Side-chain changes in a nanobody modeled against a bacterial peptidase A2 domain

A strand methionine, flexible and nonpolar, sits among valines and isoleucines on the target, a bacterial peptidase A2 domain-containing protein. The binder is a nanobody modeled over this patch. All structures and outcomes here are computed predictions, and none has been checked by experiment.

Target sequence: MGLVKVVADIGLNRDDLQEIEFLVDTGSFYTFLPADLAESMGIDFPVASRVIMADSREADIRVGVAYLRLQDREGGIMVAAMNVPMPLLGASALEILGLKVDPVSEVLEHSRPFGPWALVGLVAFADTQQDGSLREAKLE

Starting nanobody: QLQLVESGGGLVQAGGSLRLSCTASGSTFIMGWFRQGPGKEREFVAYIYAGIPESYYADSVKGRFTISRDNAKNTLYLQMNSLKSEDTAVYYCAAREFFNISYTVWGKGTRVTVSS

The predicted pose of the binder on its target:
Amino acid sequence: MGLVKVVADIGLNRDDLQEIEFLVDTGSFYTFLPADLAESMGIDFPVASRVIMADSREADIRVGVAYLRLQDREGGIMVAAMNVPMPLLGASALEILGLKVDPVSEVLEHSRPFGPWALVGLVAFADTQQDGSLREAKLE
Amino acid sequence: QLQLVESGGGLVQAGGSLRLSCTASGSTFIMGWFRQGPGKEREFVAYIYAGIPESYYADSVKGRFTISRDNAKNTLYLQMNSLKSEDTAVYYCAAREFFNISYTVWGKGTRVTVSS
């Protein structure tokens, strides 16, 4: 897959966002921000996690939440601070927002008709057990 | 495996208040409340993200209910004010983990009964 870059608004809440260019990296689960950028936004990273780097080494990282607006989708996404040359937009952010990369055109498309906040607020719990699972016709 | 335990339900008179709590066994990306009244489908009440001041409410509770969380204690709260008989329901805590964002974990619920 070639390099796919997108511009999105990111920050602490929907009223306090900065416009940032991301390299889309579907091989990365987390969205990564350069540490100085994350600090300038005031993002907290309270959750410890471990990732496998591209060279197969394991690294300890810290994870937090940021609010992302990308195209016509928006919601909270998982972010981590790491020494990267530019912001990386990870697979979990795309999944949360219901977006995917079209491998032919190399642009982002909707993977489903709703974003994550709409799905949480509008989801009907039809025919599922009381276990919190949703039927495939409505969500993942 | 993440577990959620609700508490704080009970019997309250219309116009009164209750505060529900939900303690999570680990860190969560998003937490929220849903409720199911007698003979009704489960409906969304409110949700809040970890670590950022973003929350969202169903129209039916906006202005009366306040969702909040204490991340240090992994605890979610729902302050319910100006309670009405239609707020009678089993209230369920729900959450998604940072590591497993495609799966919603549910608590067993806490019953709230609003008497007229």
């Amino acid at each position: 897959m070639g390099l796919v870059k997108v511009v999105a608004d990111i920050g602490l809440n929907r009223d306090d966002l900065q416009e940032i260019e991301f390299l889309v990296d579907t091989g990365s689960f987390y969205t990564f921000l350069p540490a100085d950028l994350a600090e300038s936004m005031g993002i907290d990273f309270p959750v410890a996690s471990r990732v496998i780097m591209a060279d197969s080494r394991e690294a300890d990282i810290r994870v937090g939440v940021a609010y992302l607006r990308l195209q016509d989708r928006e919601g909270g996404i998982m972010v981590a601070a790491m020494n990267v040359p530019m912001p990386l937009l990870g697979a979990s952010a795309l999944e949360i927002l219901g977006l995917k990369v079209d491998p032919v055109s190399e642009v982002l498309e909707h993977s489903r008709p709703f974003g994550p906040w709409a799905l949480v607020g509008l989801v009907a719990f039809a025919d599922t057990q009381q276990d919190g699972s949703l039927r495939e016709a409505k969500l993942e | 495996q993440l577990q959620l335990v609700e508490s704080g339900g009970g019997l309250v008179q219309a116009g009164g208040s209750l505060r529900l709590s939900c303690t999570a066994s680990g860190s969560t990306f998003i937490m929220g409340w849903f409720r199911q009244g007698p003979g009704k489908e489960r409906e969304f009440v409110a949700y809040i993200y970890a670590g950022i001041p973003e929350s969202y409410y169903a129209d039916s509770v906006k202005g009366r209910f306040t969702i909040s969380r204490d991340n240090a204690k992994n605890t979610l709260y729902l302050q319910m004010n100006s309670l009405k008989s239609e707020d009678t329901a089993v209230y369920y805590c729900a959450a998604r983990e940072f590591f497993n964002i495609s799966y919603t974990v549910w608590g067993k619920g806490t019953r709230v009964t609003v008497s007229s």

Numbering runs sequentially along each chain and follows no antibody scheme. Initially, binder Phe29, Phe98 and Ile101 surround that methionine, Met78. Binder Tyr49 hydrogen-bonds to the backbone of target Gly76, and binder Glu54 forms a salt bridge with target Arg14. Each mutant is made from, and compared with, the best design so far.

The first mutant, p.Tyr47Leu/p.Tyr49Pro/p.Ile101Phe, is predicted to impair binding severely. No reliable pose emerges. Proline cannot supply the tyrosine's hydrogen bond to target Gly76 and may distort the binder strand, though the other substitutions could also contribute.

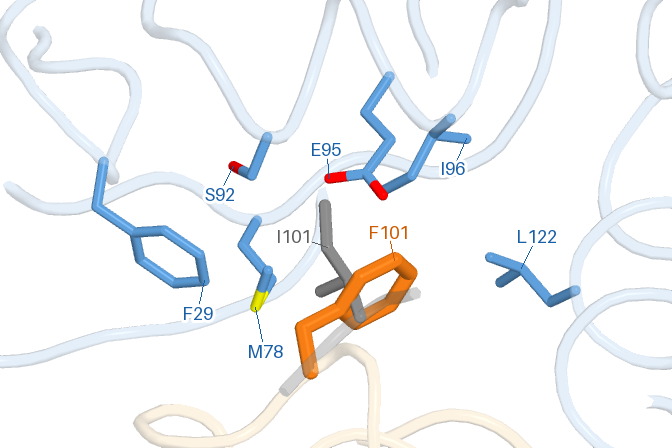
The p.Ile101Phe site, with the old side chain gray, the new one orange, and target residues including Met78, Ser92 and Ile96 blue. Each close-up shows one of several predicted models, with close polar atoms joined by dashes; the description keeps to bonds found in a majority of the models.

Swap in p.Ser27Tyr/p.Phe29Leu/p.Tyr49Ser and the modeled binder ends up far weaker, with no dependable placement. Binder Ser27 only grazed the target, so the likelier cost is removing two rings that covered target Val65 and Gly76.

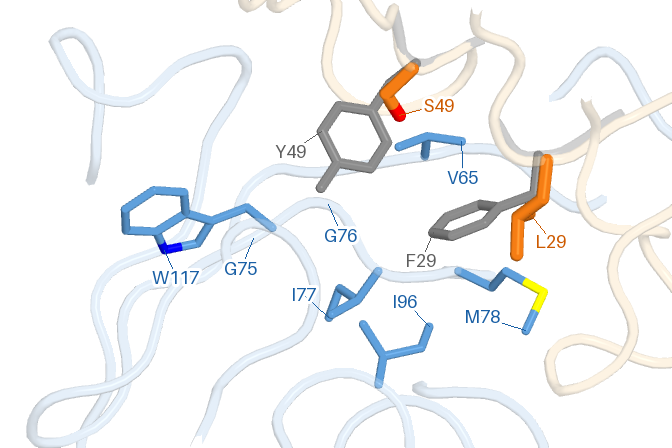
The p.Phe29Leu/p.Tyr49Ser substitutions overlaid on the earlier pose, near target Val65, Gly76 and Met78.

The predicted effect of p.Tyr49Glu/p.Arg96His on binding is a large reduction. The pose is uncertain. Binder Arg96 had no stable contact, so suspicion falls on putting a carboxylate beside the nonpolar target Val65.

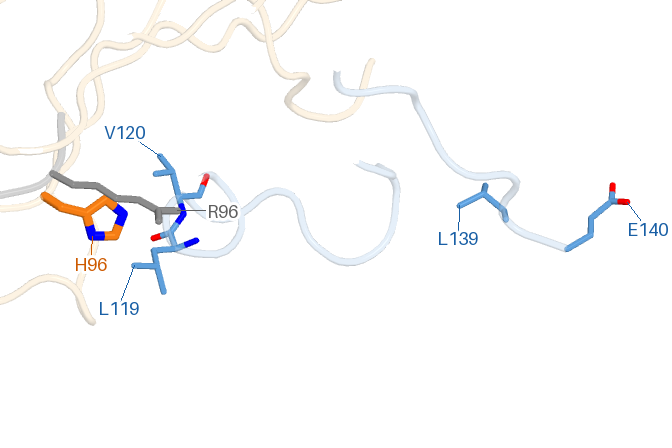
The p.Arg96His site with target Leu119, Val120, Leu139 and Glu140.

Modeled next is p.Phe29Tyr/p.Ile101Val, which appears to weaken binding greatly. The new tyrosine hydrogen-bonds to the backbone of target Gly76 but, in a shifted pose, gives up Val65, Ile77 and Met78. The valine retains only target Met78. The added bond seems a poor trade for that packing.

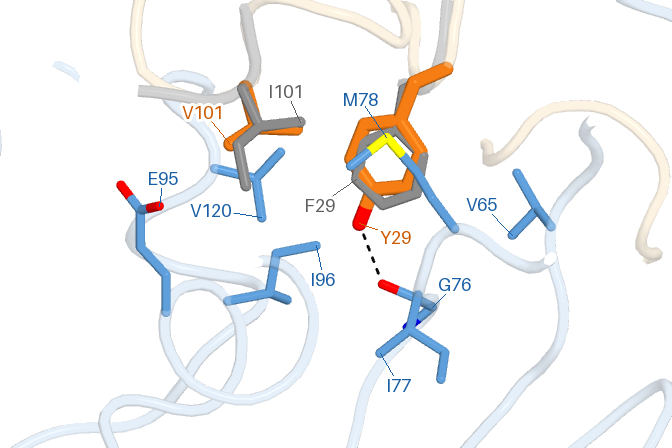
The p.Phe29Tyr/p.Ile101Val sites with target Gly76, Met78 and Ile96.

With p.Ala50Val/p.Phe98Trp, the nanobody comes out weaker in the prediction. The tryptophan meets the same target residues as the phenylalanine, the valine still just brushes target Val65, and binder Pro53 gains target Leu12. These contacts do not explain the loss.

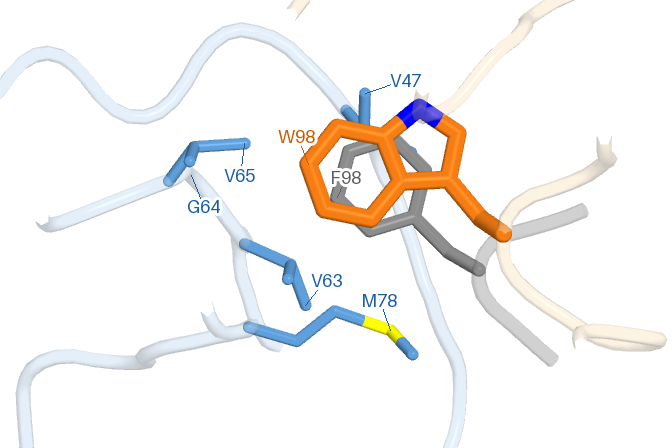
The p.Phe98Trp site with target Val47, Val63, Gly64, Val65 and Met78.

The computed effect of p.Glu97Asp/p.Ile101Val/p.Tyr103Pro is an improvement, and all three carry forward. The pose shifts, the valine settles against target Phe29, and the backbone of binder Phe98 gains a hydrogen bond to target Tyr30. The aspartate only skims target Met78 and the proline has no lasting contact, so they may act by reshaping the binder loop. The same valine appeared in a losing mutant, suggesting that context matters.

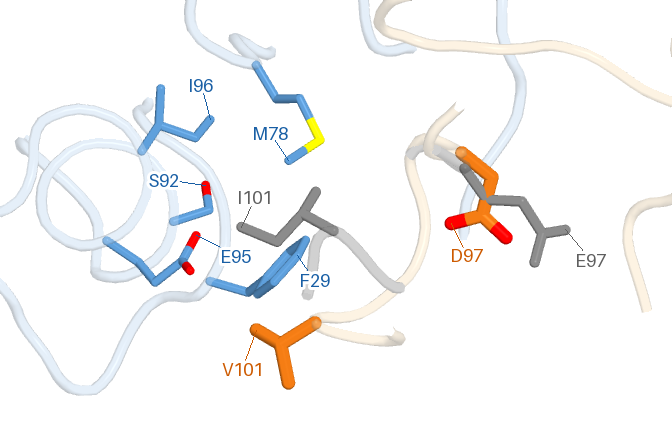
The p.Glu97Asp/p.Ile101Val sites with target Phe29, Met78 and Ile96.

In the model, p.Gly32Ser/p.Ile52Pro/p.Val101Ala impairs binding heavily. No convincing pose remains. Binder Ile52 lay against target Leu12, Val65, Ala66 and Tyr67, and binder Val101 against target Phe29, so lost nonpolar coverage is a plausible cause.

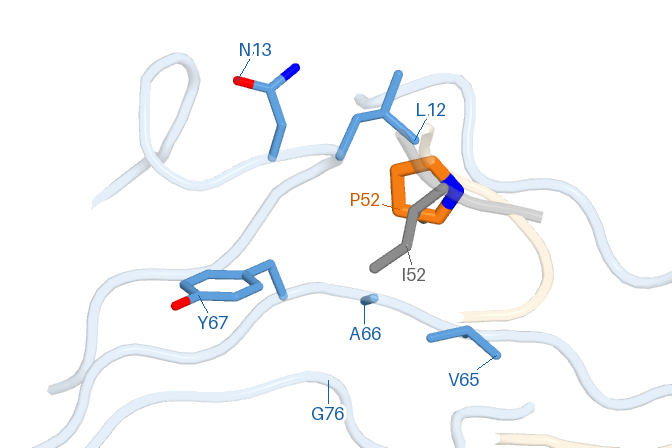
The p.Ile52Pro substitution overlaid on the earlier pose, near target Leu12, Val65 and Tyr67.

Introduce p.Gly51Phe/p.Thr104Trp and predicted binding becomes much weaker. The phenylalanine reaches target Pro46 and Val47, and the tryptophan adds target Leu119 to Val120. However, the binder moves and loses its hydrogen bond to target Tyr30, which may outweigh the extra packing.

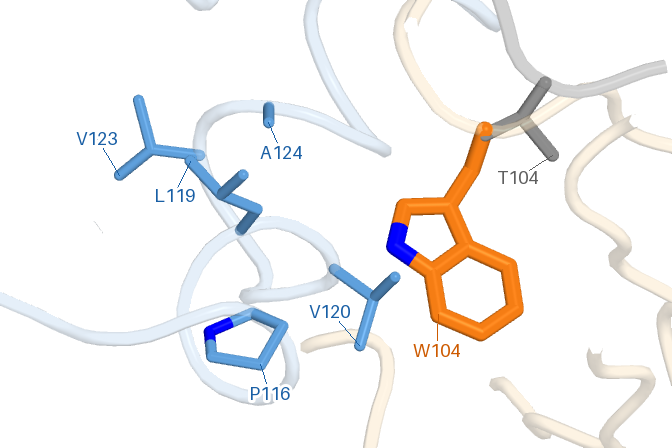
The p.Thr104Trp site with target Leu119 and Val120.

For p.Arg96Ile/p.Asn100Ser/p.Thr104Trp, the expected effect is better binding, and the set is kept. The isoleucine rests on target Trp117, a ring that suits a nonpolar partner, while the tryptophan lies over target Gly121 and the serine makes only glancing contacts. As the pose adjusts, binder Phe34 and Arg42 gain target Leu122 and binder Phe44 gains target Ala118, although binder Tyr49 leaves target Val65. The broader footprint may explain the gain.

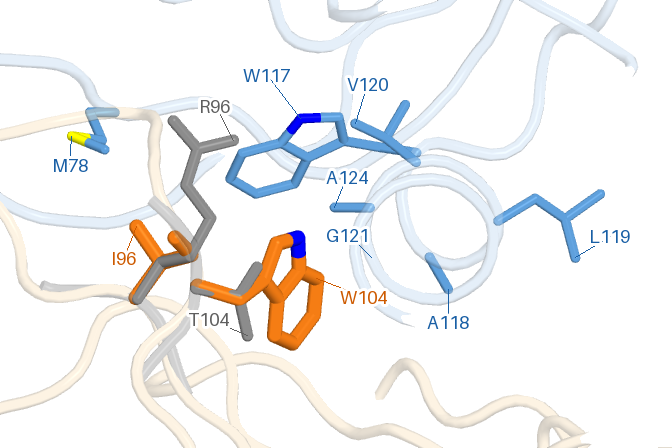
The p.Arg96Ile/p.Thr104Trp sites with target Trp117, Leu119 and Gly121.

The next mutant, p.Phe29Trp/p.Pro53Thr, is predicted to enhance binding, and both substitutions stay. The indole confines itself to target Met78 and Ile96, and the threonine lightly touches target Leu12 and Asn13. A pose shift returns binder Tyr49 to target Val65 while shedding contacts with target Trp117 and Ala118. Fit over the central strands may therefore matter more than breadth.

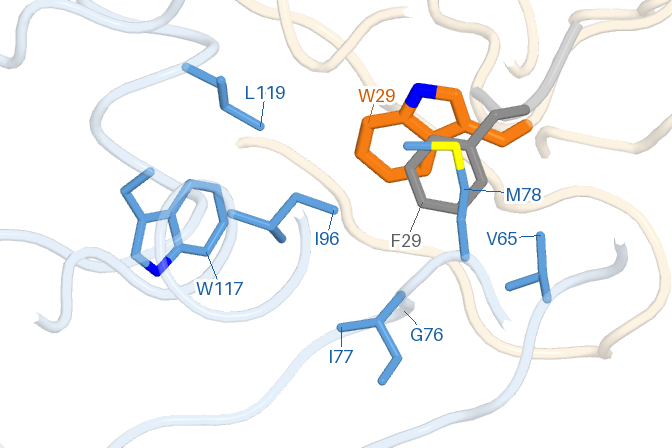
The p.Phe29Trp site with target Val65, Met78, Ile96 and Trp117.

Put in p.Tyr47Ile/p.Val101Met/p.Ser102Lys and the computed binder is far weaker, without a trustworthy pose. Binder Val101 had fitted among target Phe29, Ser92, Glu95 and Ile96, and binder Ser102 bonded to the backbone of target Leu139. Longer side chains may crowd this corner.

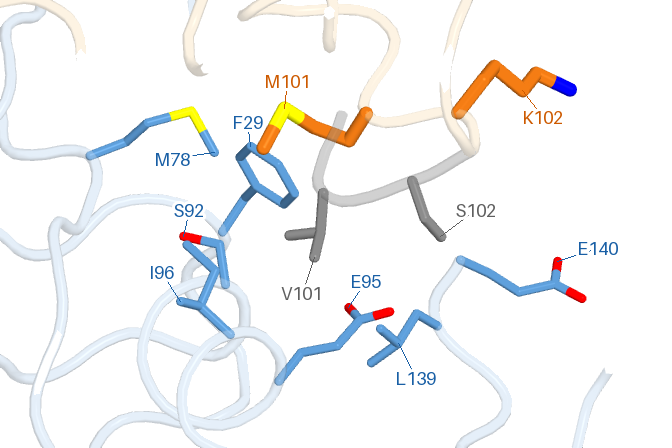
The p.Val101Met/p.Ser102Lys substitutions overlaid on the earlier pose, near target Phe29, Glu95 and Leu139.

The modeled effect of p.Phe98Ser/p.Phe99Arg is a steep drop in binding. Placement is unreliable. Binder Phe99 was peripheral, whereas Phe98 covered target Val47, Val63, Gly64, Val65 and Met78, a greasy surface that a small polar serine probably cannot fill.

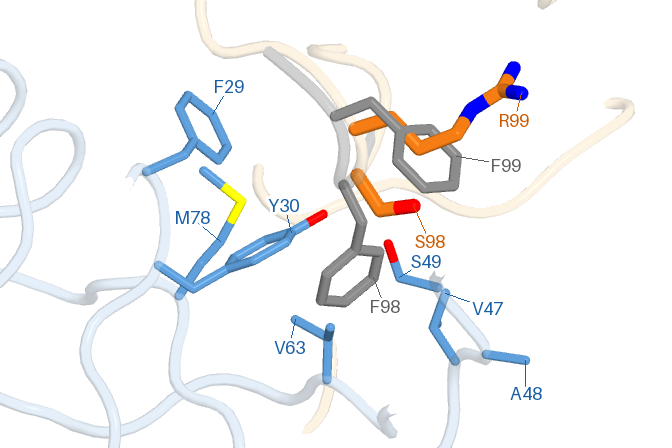
The p.Phe98Ser/p.Phe99Arg substitutions overlaid on the earlier pose, near target Tyr30, Val47 and Met78.

Modeling p.Val101Ile/p.Trp104Thr, which restores two starting residues, suggests impaired binding. The isoleucine keeps target Glu95 and Ile96 but loses Phe29 and Ser92, and the shifted binder picks up target Trp117 and Leu119. Binder Trp104 had no persistent contact, so any benefit from it may be indirect.

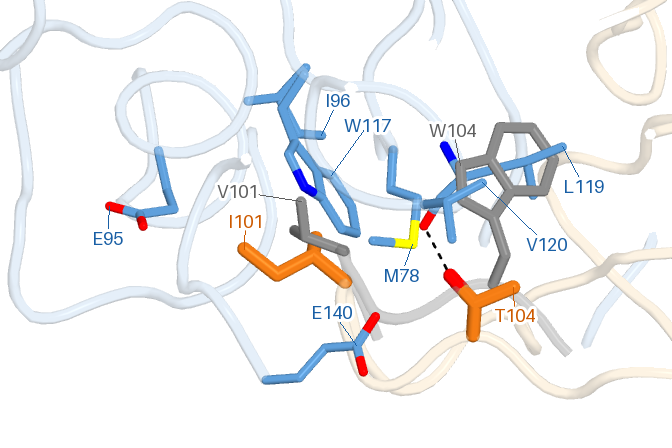
The p.Val101Ile/p.Trp104Thr sites with target Glu95, Ile96 and Leu119.

Swap in p.Trp29Tyr/p.Ile52Val/p.Ser102Arg and the nanobody is expected to bind more weakly. The tyrosine packs widely and bonds to the backbone of target Gly76, while the arginine trades the target Leu139 hydrogen bond for a salt bridge with Glu95. The shorter valine exchanges target Tyr67 for Ala66, and binder Tyr49 slips off target Val65 as the pose moves. The new polar contacts apparently do not compensate.

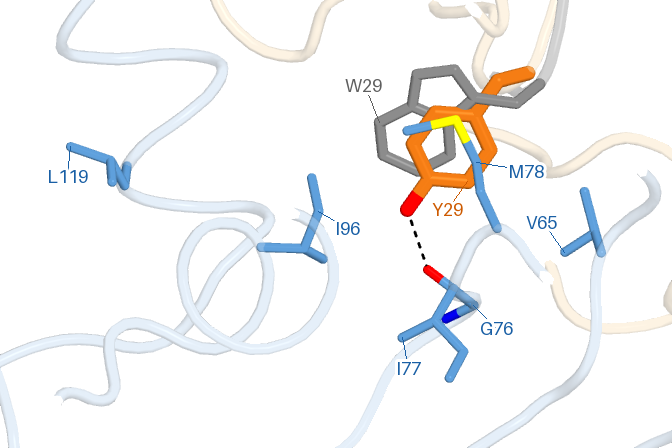
The p.Trp29Tyr site with target Val65, Gly76, Met78 and Ile96.

The effect of p.Trp29Gln/p.Phe98Leu/p.Val101Tyr on predicted binding is a major reduction. No pose is well defined. Both rings flanking target Met78 are gone, and a tyrosine may be too bulky beside the helix carrying target Ser92 and Ile96.

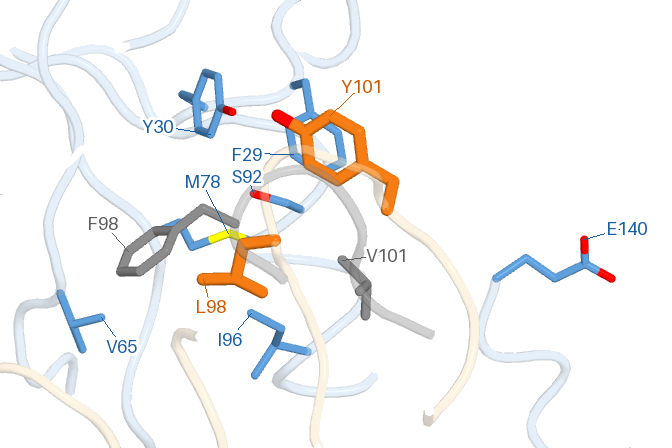
The p.Phe98Leu/p.Val101Tyr substitutions overlaid on the earlier pose, near target Phe29, Met78 and Ile96.

When p.Tyr47Val/p.Ile52Trp/p.Glu54Trp is modeled, it appears to damage binding badly. The binder cannot be placed with confidence. Tryptophan cannot reproduce the glutamate's salt bridge to target Arg14, and two indoles may overfill the space around target Tyr67.

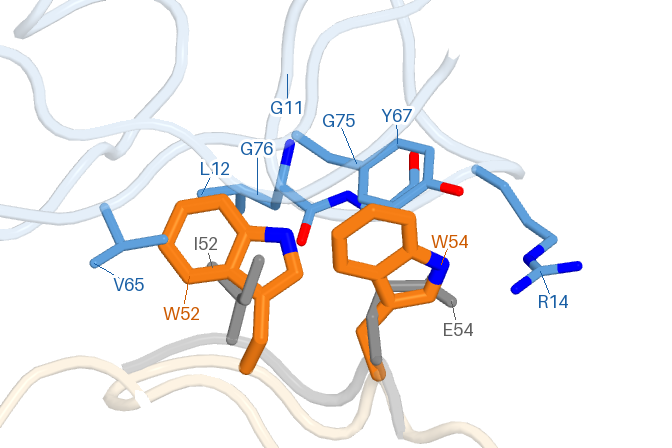
The p.Ile52Trp/p.Glu54Trp substitutions overlaid on the earlier pose, near target Leu12, Arg14 and Tyr67.

With p.Phe99Ser/p.Val101Ile, the predicted binder ends up much weaker and lacks a settled pose. Binder Phe99 only grazed target Phe29, Tyr30, Ala48 and Ser49, so its contacts explain little. It may support its own loop, but its role cannot be separated from that of the larger isoleucine.

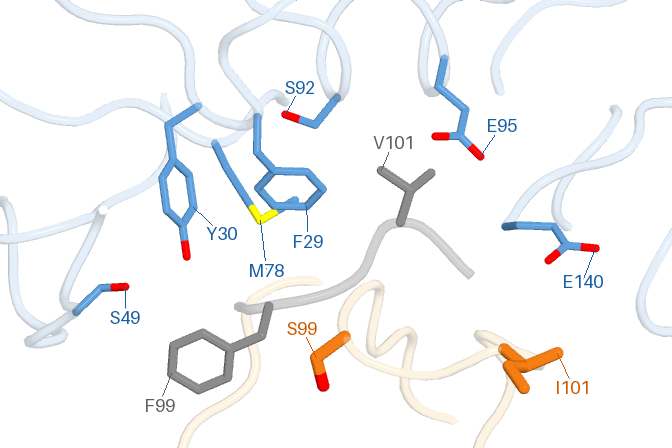
The p.Phe99Ser/p.Val101Ile substitutions overlaid on the earlier pose, near target Phe29, Tyr30 and Ser92.

The best design overall is p.Phe29Trp/p.Pro53Thr/p.Arg96Ile/p.Glu97Asp/p.Asn100Ser/p.Ile101Val/p.Tyr103Pro/p.Thr104Trp. It is predicted to bind far better than the start, with a confidently modeled interface.

Final sequence: QLQLVESGGGLVQAGGSLRLSCTASGSTWIMGWFRQGPGKEREFVAYIYAGITESYYADSVKGRFTISRDNAKNTLYLQMNSLKSEDTAVYYCAAIDFFSVSPWVWGKGTRVTVSS

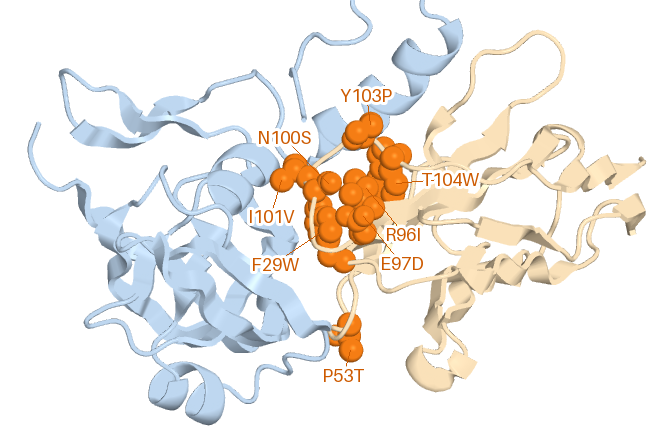
The final complex, with the target pale blue, the binder pale orange, and side chains that differ from the start as orange spheres.

The predictions favor a binder that covers the target's nonpolar strands with rings: Trp29 on target Met78 and Ile96, Phe98 across target Val47, Val63, Val65 and Met78, and Tyr49 on target Val65. Branched aliphatic residues suit the flanks, with binder Ile52 against target Leu12 and Tyr67, and a compact Val101 between target Phe29 and the helix. Polar contacts complete the interface. Binder Glu54 pairs with target Arg14, binder Tyr56 hydrogen-bonds to target Arg14 and Tyr67, and the binder Phe98 backbone bonds to target Tyr30. Binder Tyr49 and Ser102 reach the target backbone at Gly76 and Leu139, respectively.

The models disfavor mutants that strip the central rings, put proline at binder position 49 or 52, or add bulk at binder positions 51, 52, 54, 98, 101 or 102, and extra contacts alone do not ensure a gain. Because every mutant combines substitutions, these preferences for individual positions remain inferences.